Client: The target is BetI, an HTH-type transcriptional regulator from Actinomycetota: MTPRDRILQAALRLIGEQGLGAVTNRAVARAAGVSLGSLTYHFPSQTDLLREALQTFVDAEIDRITARVARLAEAGIDPAQAADEVEKAIVEFAYGPEQIANLELHLHAARDPGVRDASVRSVAAYDRLATSILTAMEIPDPERHAPAVVAMLYGLAVRRLATGDTSATGTADAFRLLLHGAVERP

My starting design is a 70-residue minibinder: SEDEETLELMMKLFNEFARILAKRLEEGSDEITEEEKEVVAKFKEILYKVSLENPELFEEFLSRVIPLFQ

In silico complex, binder last:
């Protein structure tokens, strides 16, 4: 793992564990195991660091989802085993500090124009993934519906992190609402 | 049981749908075969029917596939 990658991962973890107020050059360099000079060479400003941290997280999440679909296409899901493997991956990834940091950075974009550019690209990337899924499902107007799907998933993530509730009930109810809306066109 | 058979069919159709989605994501291709369209139609039909008629089974199905949305 490169020094740049270590810095970005350390920043995401620090934000998720302690919030944006804890993100100082000294704290990030210490957490990444790099010199202060190395940090400032790679990221001359805090805005640069936060922008790149957000972009890196989102790109990795899109890649992970895409790779998971490819594995499912090759191997399929055994009904008995898929839920266990899935739940383990969710716990290891979705409840780590990096997911909290991702949500916090998207909100921070409202206060920092230099980070907003990354959040705009992030939303577009998630919208494109959702559009691809809806298109493959042959749902009409997939580009029109994709933002609502993404917004719902963001809201569900916030609720899950805020309450600690890992059940699928809220997610299932939300998908039922969307499915009935998309299928029962006036 | 009837619920177990329905869940198995949903998972089978989901696996077939995953192949269609993987092809689209990898190639950016919009082309799907008539056989693939039939898979998607069956998958949509069973999702809609189960979501309306058996919400608990729908929830169980989603609990098995949710990671694709996280």
């Amino acid at each position: 793992m490169t020094p740049r990658d270590r810095i970005l991962q350390a920043a995401l973890r620090l934000i998720g564990e302690q919030g944006l107020g804890a993100v100082t050059n000294r704290a990030v360099a210490r957490a990444a195991g790099v010199s202060l000079g190395s940090l400032t060479y790679h990221f001359p400003s805090q805005t640069d660091l936060l922008r790149e941290a957000l972009q890196t997280f989102v790109d990795a999440e899109i890649d992970r989802i895409t790779a998971r679909v490819a594995r499912l296409a090759e191997a399929g899901i055994d009904p008995a085993q898929a839920a266990d493997e899935v739940e383990k991956a969710i716990v290891e990834f979705a409840y780590g500090p990096e997911q909290i940091a991702n949500l916090e950075l998207h909100l921070h974009a409202a206060r920092d124009p230099g980070v907003r550019d990354a959040s705009v690209r992030s939303v577009a990337a998630y919208d494109r993934l959702a559009t691809s899924i809806l298109t493959a499902m042959e749902i009409p107007d997939p580009e029109r519906h994709a933002p609502a799907v993404v917004a719902m998933l963001y809201g569900l993530a916030v609720r899950r992190l805020a309450t600690g509730d890992t059940s699928a009930t809220g997610t299932a109810d939300a998908f039922r609402l969307l499915l009935h809306g998309a299928v029962e066109r006036p | 049981s009837e619920d177990e058979e329905t869940l198995e069919l949903m998972m089978k159709l989901f696996n077939e749908f995953a192949r269609i989605l993987a092809k689209r994501l990898e190639e950016g291709s919009d082309e799907i075969t008539e056989e693939e369209k039939e898979v998607v139609a069956k998958f949509k039909e069973i999702l809609y029917k189960v979501s309306l008629e058996n919400p608990e089974l729908f929830e169980e199905f989603l609990s098995r596939v949710i990671p694709l949305f996280q």

How does it sit?

Consultant: Every structure and outcome here is computed, not measured. The binder's first helix lies along the target's Val69, Leu72 and Ile77 and reaches Ala136. Its second covers the target's Met137 and His180, while its third meets the stretch from Ala168 to Leu179 and extends to Val86.

Client: Each step builds on the best design so far, the incumbent. Do F14Q, I32R and P67W together make it bind more tightly?

Consultant: No, predicted binding is essentially unchanged, so the starting design stays. The binder's Arg32 gains a salt bridge to the target's Glu138 and hydrogen bonds to the backbone of Thr135 and Ala136. Binder Trp67 trades target Ile90 for Arg68 and Ala89. But binder Gln14 gives up phenylalanine's packing on target Leu72 and Ile77, so gains and losses may cancel.

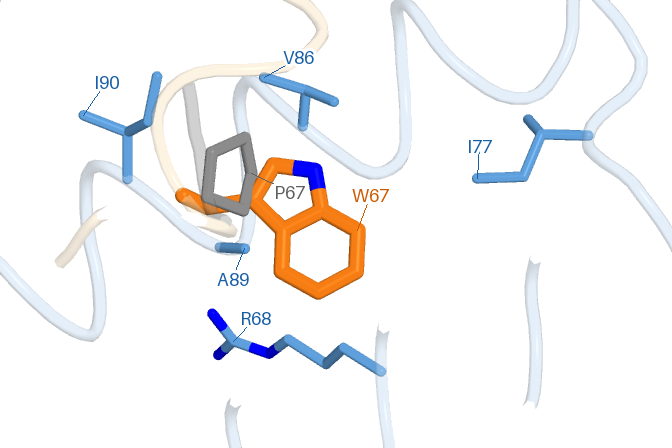
P67W near target Arg68, Val86 and Ala89, with the old side chain gray, the new one orange and target residues blue. The close-ups each come from a single predicted structure, whose polar contacts are dashed; some don't hold up in repeat predictions, and the text doesn't count them.

Client: Would a variant with L25F, E59P and R64F bind better or worse?

Consultant: Worse; predicted binding drops, and the incumbent stays. The binder's Phe25 keeps leucine's partners, but Pro59 loses glutamate's hydrogen bonds to target Thr169. Binder Phe64 merely rests against target Pro79, whose backbone arginine hydrogen-bonds. Losing those bonds may be the cost, though no substitution is isolated.

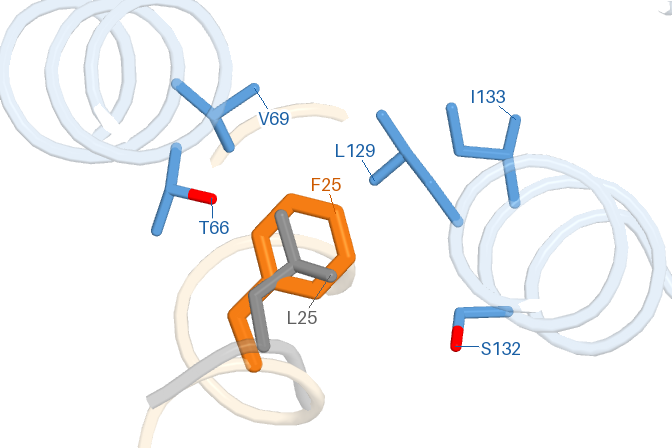
L25F beside target Thr66, Val69 and Leu129.

Client: Is the K44F variant a stronger binder?

Consultant: No, it is predicted to be far weaker, with no reliable placement on the target. In the binder's second helix, Lys44 lies against target Met137 and hydrogen-bonds to the backbone of Met137 and Glu138. A phenyl ring cannot donate those bonds, which probably explains the loss.

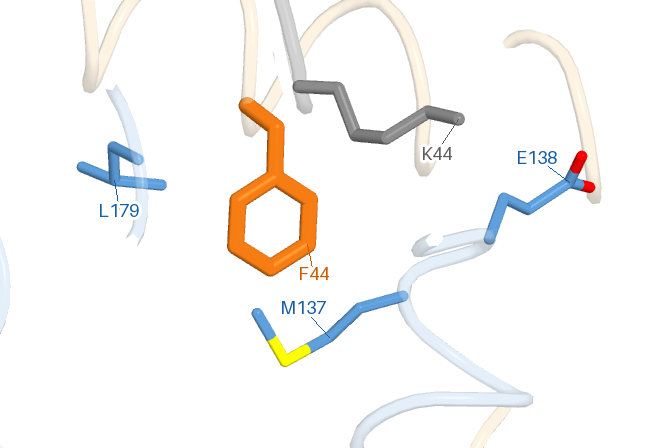
K44F with target Met137, Glu138 and Leu179.

Client: Is N15K a favourable change?

Consultant: No, it is predicted to be unfavourable. The binder's Asn15 fits against the target loop at Gly76 and Ile77, hydrogen-bonding to the Ile77 backbone. The longer lysine bonds to the backbone of target Leu72 and Glu74 instead, and binder Met11 and Phe14 lose Ile77. The short amide seems better at holding this loop close.

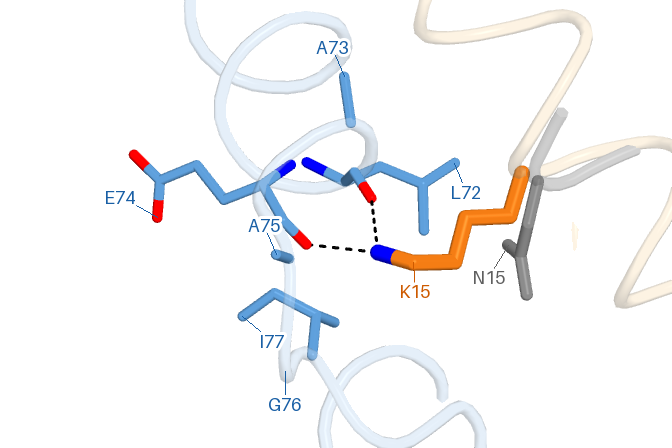
N15K near target Leu72, Glu74, Gly76 and Ile77.

Client: What do L21Y, K37Y and P55G do to the interaction?

Consultant: They loosen it greatly in the prediction, leaving no dependable pose. In the incumbent, binder Leu21 nestles against target Val69 and Ile133, Lys37 grazes target Glu138, and Pro55 rests on target Arg176. Tyrosine might crowd the leucine's hydrophobic site, and glycine might unsettle the third helix, but their effects cannot be separated.

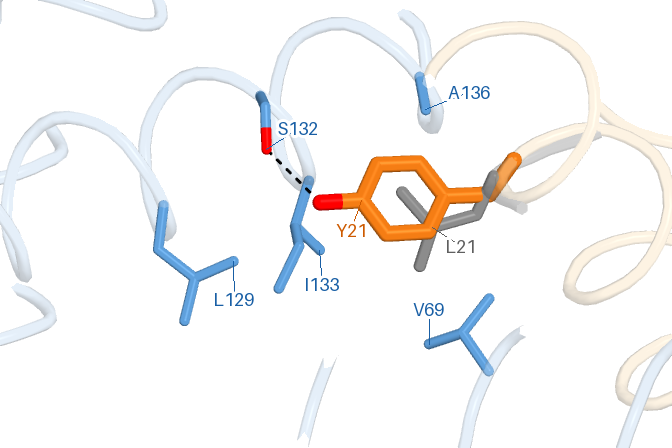
L21Y among target Val69, Ile133 and Ala136.

Client: Good or bad for binding: R19D, R24L and L62V?

Consultant: Bad, by the prediction. The binder's Asp19 still touches target Ala73, Leu24 trades target Ser132 for Ala136, and Val62 adds target Thr171 to Ala172 and Phe175. These contacts don't explain the drop. Removing both arginines makes the binder more negative, and valine suits helices less than leucine; either might contribute.

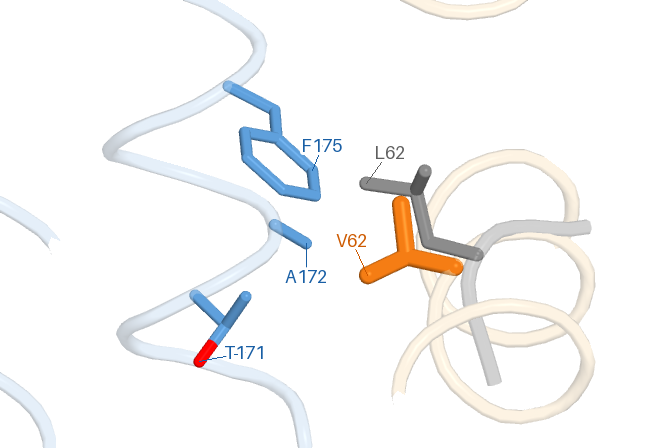
L62V beside target Thr171, Ala172 and Phe175.

Client: Does combining R19K, L21F and I66V give tighter binding than the incumbent?

Consultant: No; predicted binding is weaker. Binder Lys19 keeps target Ala73, and the larger Phe21 additionally reaches target Ser132 and Ala136. However, nearby binder Leu25 loses target Val69 and Leu129, and the shorter Val66 no longer holds target Thr171. The ring may gain contact at its neighbour's expense.

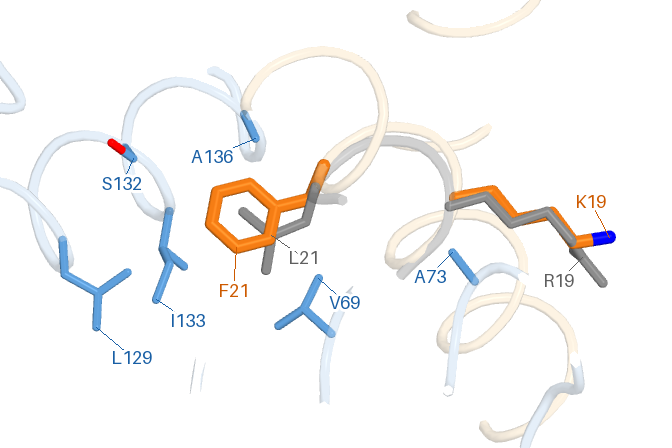
L21F and R19K with target Val69, Ala73, Ser132, Ile133 and Ala136.

Client: Should I expect better or worse binding from F17N?

Consultant: Much worse; the prediction finds no convincing complex. Phe17, in the binder's first helix, covers the target's Ala136 and Met137. A small, polar asparagine probably leaves that hydrophobic patch poorly covered, so phenylalanine stays.

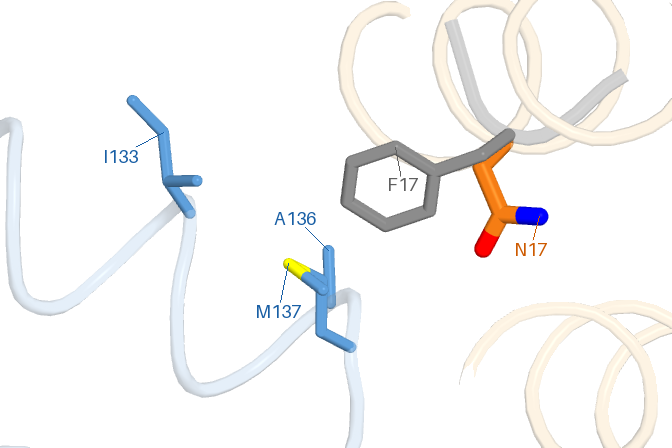
F17N beside target Ile133, Ala136 and Met137.

Client: Does P55I make a stronger binder?

Consultant: No, it is expected to bind about as well, and the starting design remains the incumbent. Binder Pro55 leans on target Arg176, whereas isoleucine only brushes that residue, Ala172 and Asp173. Binder Ser51 also loses its backbone hydrogen bond to Arg176. Proline appears replaceable here, though without benefit.

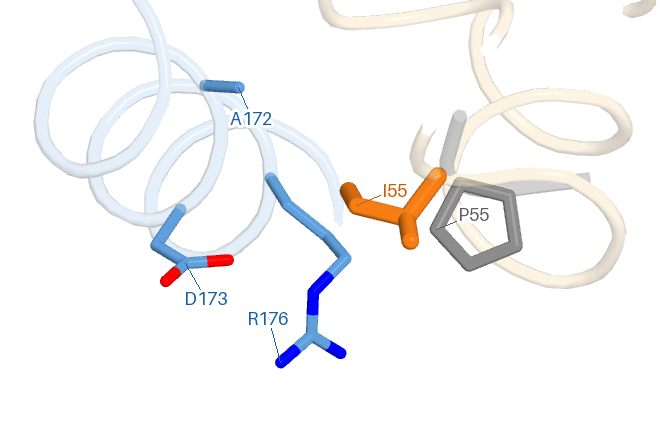
P55I near target Ala172, Asp173 and Arg176.

Client: Is P67A favourable?

Consultant: Yes, it is predicted to be favourable, and this variant becomes the incumbent. Binder Ala67 keeps target Val86 but loses Ile90, while binder Phe69 now settles on target Arg68 and Leu72. Binder Phe14 and Ala18 lose Leu72, and Ile66 loses target Thr171. Removing proline's backbone constraint plausibly lets the end of the third helix repack.

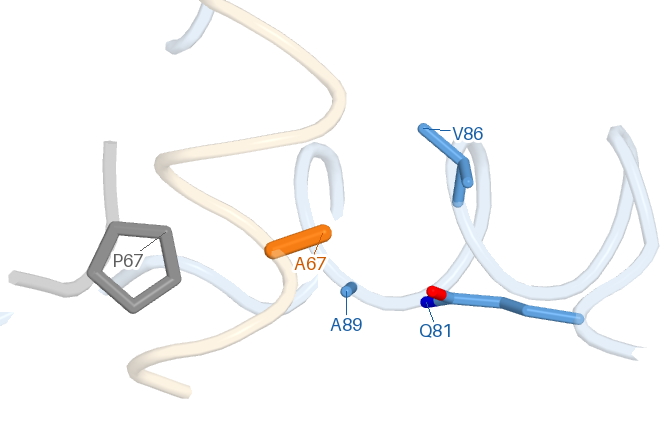
P67A with target Gln81, Val86 and Ala89, the old binder laid onto the new pose.

Client: What does R64I do to the interaction?

Consultant: It tightens the modelled interaction and is carried forward with P67A. In the incumbent, binder Arg64 lies against target Val86. Isoleucine does too, and a compact nonpolar side chain probably suits valine better than a long charged one. Binder Phe14 also regains target Leu72, and Ile66 regains target Thr171.

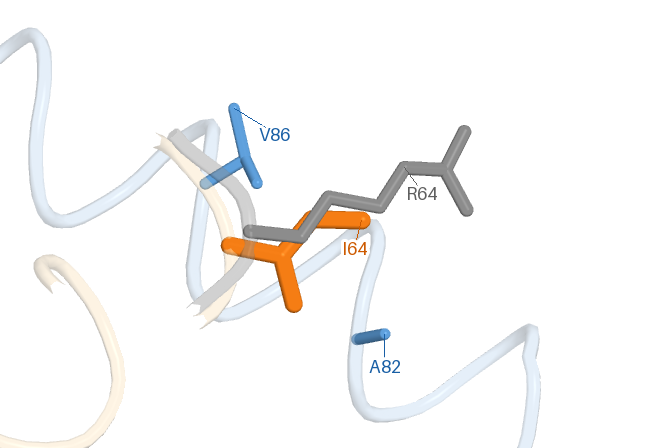
R64I beside target Ala82 and Val86.

Client: Are R24Y, P55W and E59Q good or bad together?

Consultant: They are predicted to be bad, so the incumbent stays. Binder Tyr24 adds target Ser132, and Trp55 spreads onto target Ala172 and Asp173. Binder Gln59 still hydrogen-bonds to target Thr169 but loses the bond to its backbone and the packing on Ala168. Binder Phe58 also loses target Phe175. The added rings apparently don't compensate.

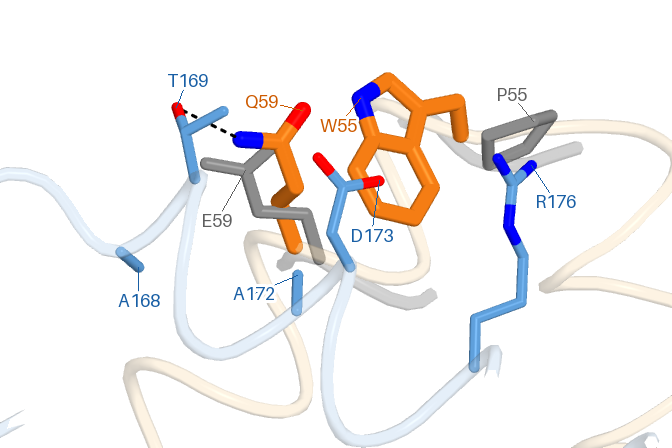
E59Q and P55W near target Ala168, Thr169, Ala172, Asp173 and Arg176.

Client: With Y48L, L52K and E59M, does it bind more tightly than the incumbent?

Consultant: No; computed binding is weaker, and none is kept. Binder Leu48 and Lys52 retain their predecessors' partners around target His180. Binder Met59 cannot reproduce glutamate's hydrogen bonds to target Thr169, and binder Ser51 and Pro55 lose contacts with target Arg176. Every variant replacing Glu59 fares worse, which suggests it matters, although it never changes alone.

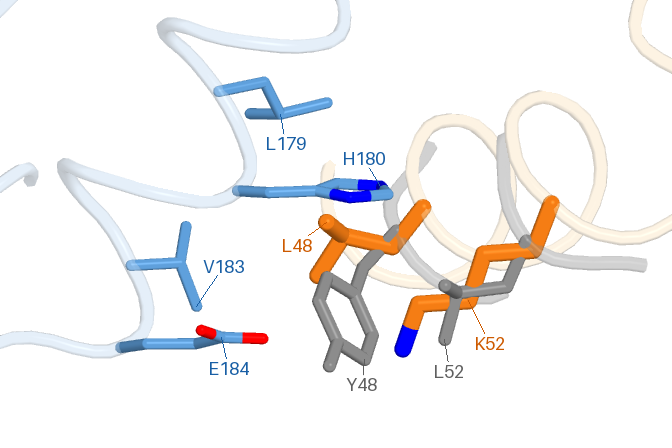
Y48L and L52K with target Leu179, His180 and Val183.

Client: Would ordering F43K get me better or worse binding?

Consultant: Far worse, according to the prediction, which yields no trustworthy pose. Phe43, in the binder's second helix, presses on target Met137, as Phe17 does from the first. Lysine probably puts a charge into this hydrophobic cluster and may disturb the binder's own core.

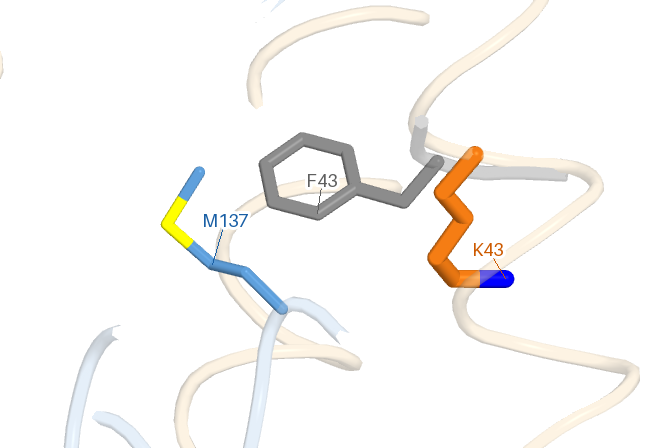
F43K beside target Met137.

Client: Is the variant with A18L, R24Q and I32K stronger?

Consultant: Yes, it is predicted to be stronger and becomes the incumbent. Binder Leu18 packs against target Leu72, which alanine only grazes, and Gln24 hydrogen-bonds to the backbone of target Ser132. Where isoleucine hardly reaches target Glu138, binder Lys32 forms a salt bridge and also bonds to the backbone of target Thr135 and Ala136. Arg32 makes the same contacts in the first step without a net gain, so the credit stays with the combination.

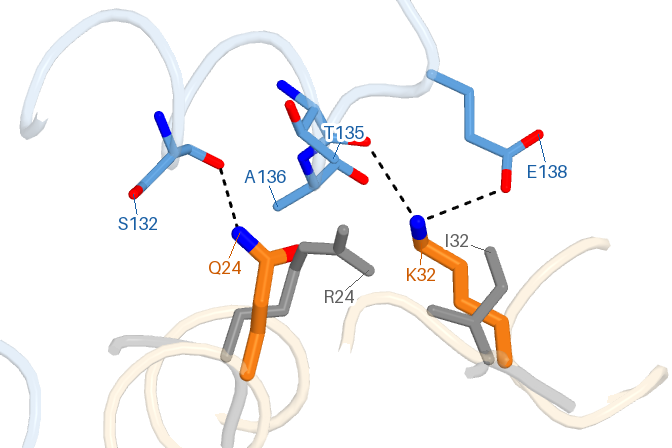
R24Q and I32K with target Ser132, Thr135, Ala136 and Glu138.

Client: Which design is best overall?

Consultant: That one, carrying A18L, R24Q, I32K, R64I and P67A. Its modelled interface is confident, and it is predicted to bind far better than the start: SEDEETLELMMKLFNEFLRILAKQLEEGSDEKTEEEKEVVAKFKEILYKVSLENPELFEEFLSIVIALFQ

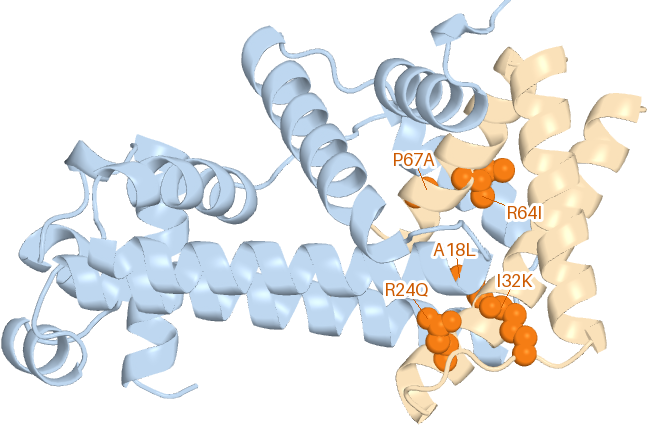
The whole final complex, target pale blue and binder pale orange, with side chains that differ from the start as orange spheres.

Client: So what does this target want from a binder?

Consultant: The predictions favour hydrophobic cover around the target's Met137, supplied by binder Phe17 and Phe43, with Lys44 donating hydrogen bonds to the adjoining target backbone. They also favour a short amide at binder position 15 for the target's Ile77 loop, a compact hydrophobe at 64 against target Val86, and alanine over proline at 67.

Support is less direct for keeping binder Leu21 against target Val69 and Ile133, and Glu59 at target Thr169. Binder Leu18, Gln24 and Lys32 are favoured as a set, adding packing, backbone bonds and a positive charge beside target Glu138.

The predictions argue against polar or charged replacements for the phenylalanines on target Met137, against trading backbone hydrogen bonds there for a ring, and against adding bulk simply because it touches more of the target.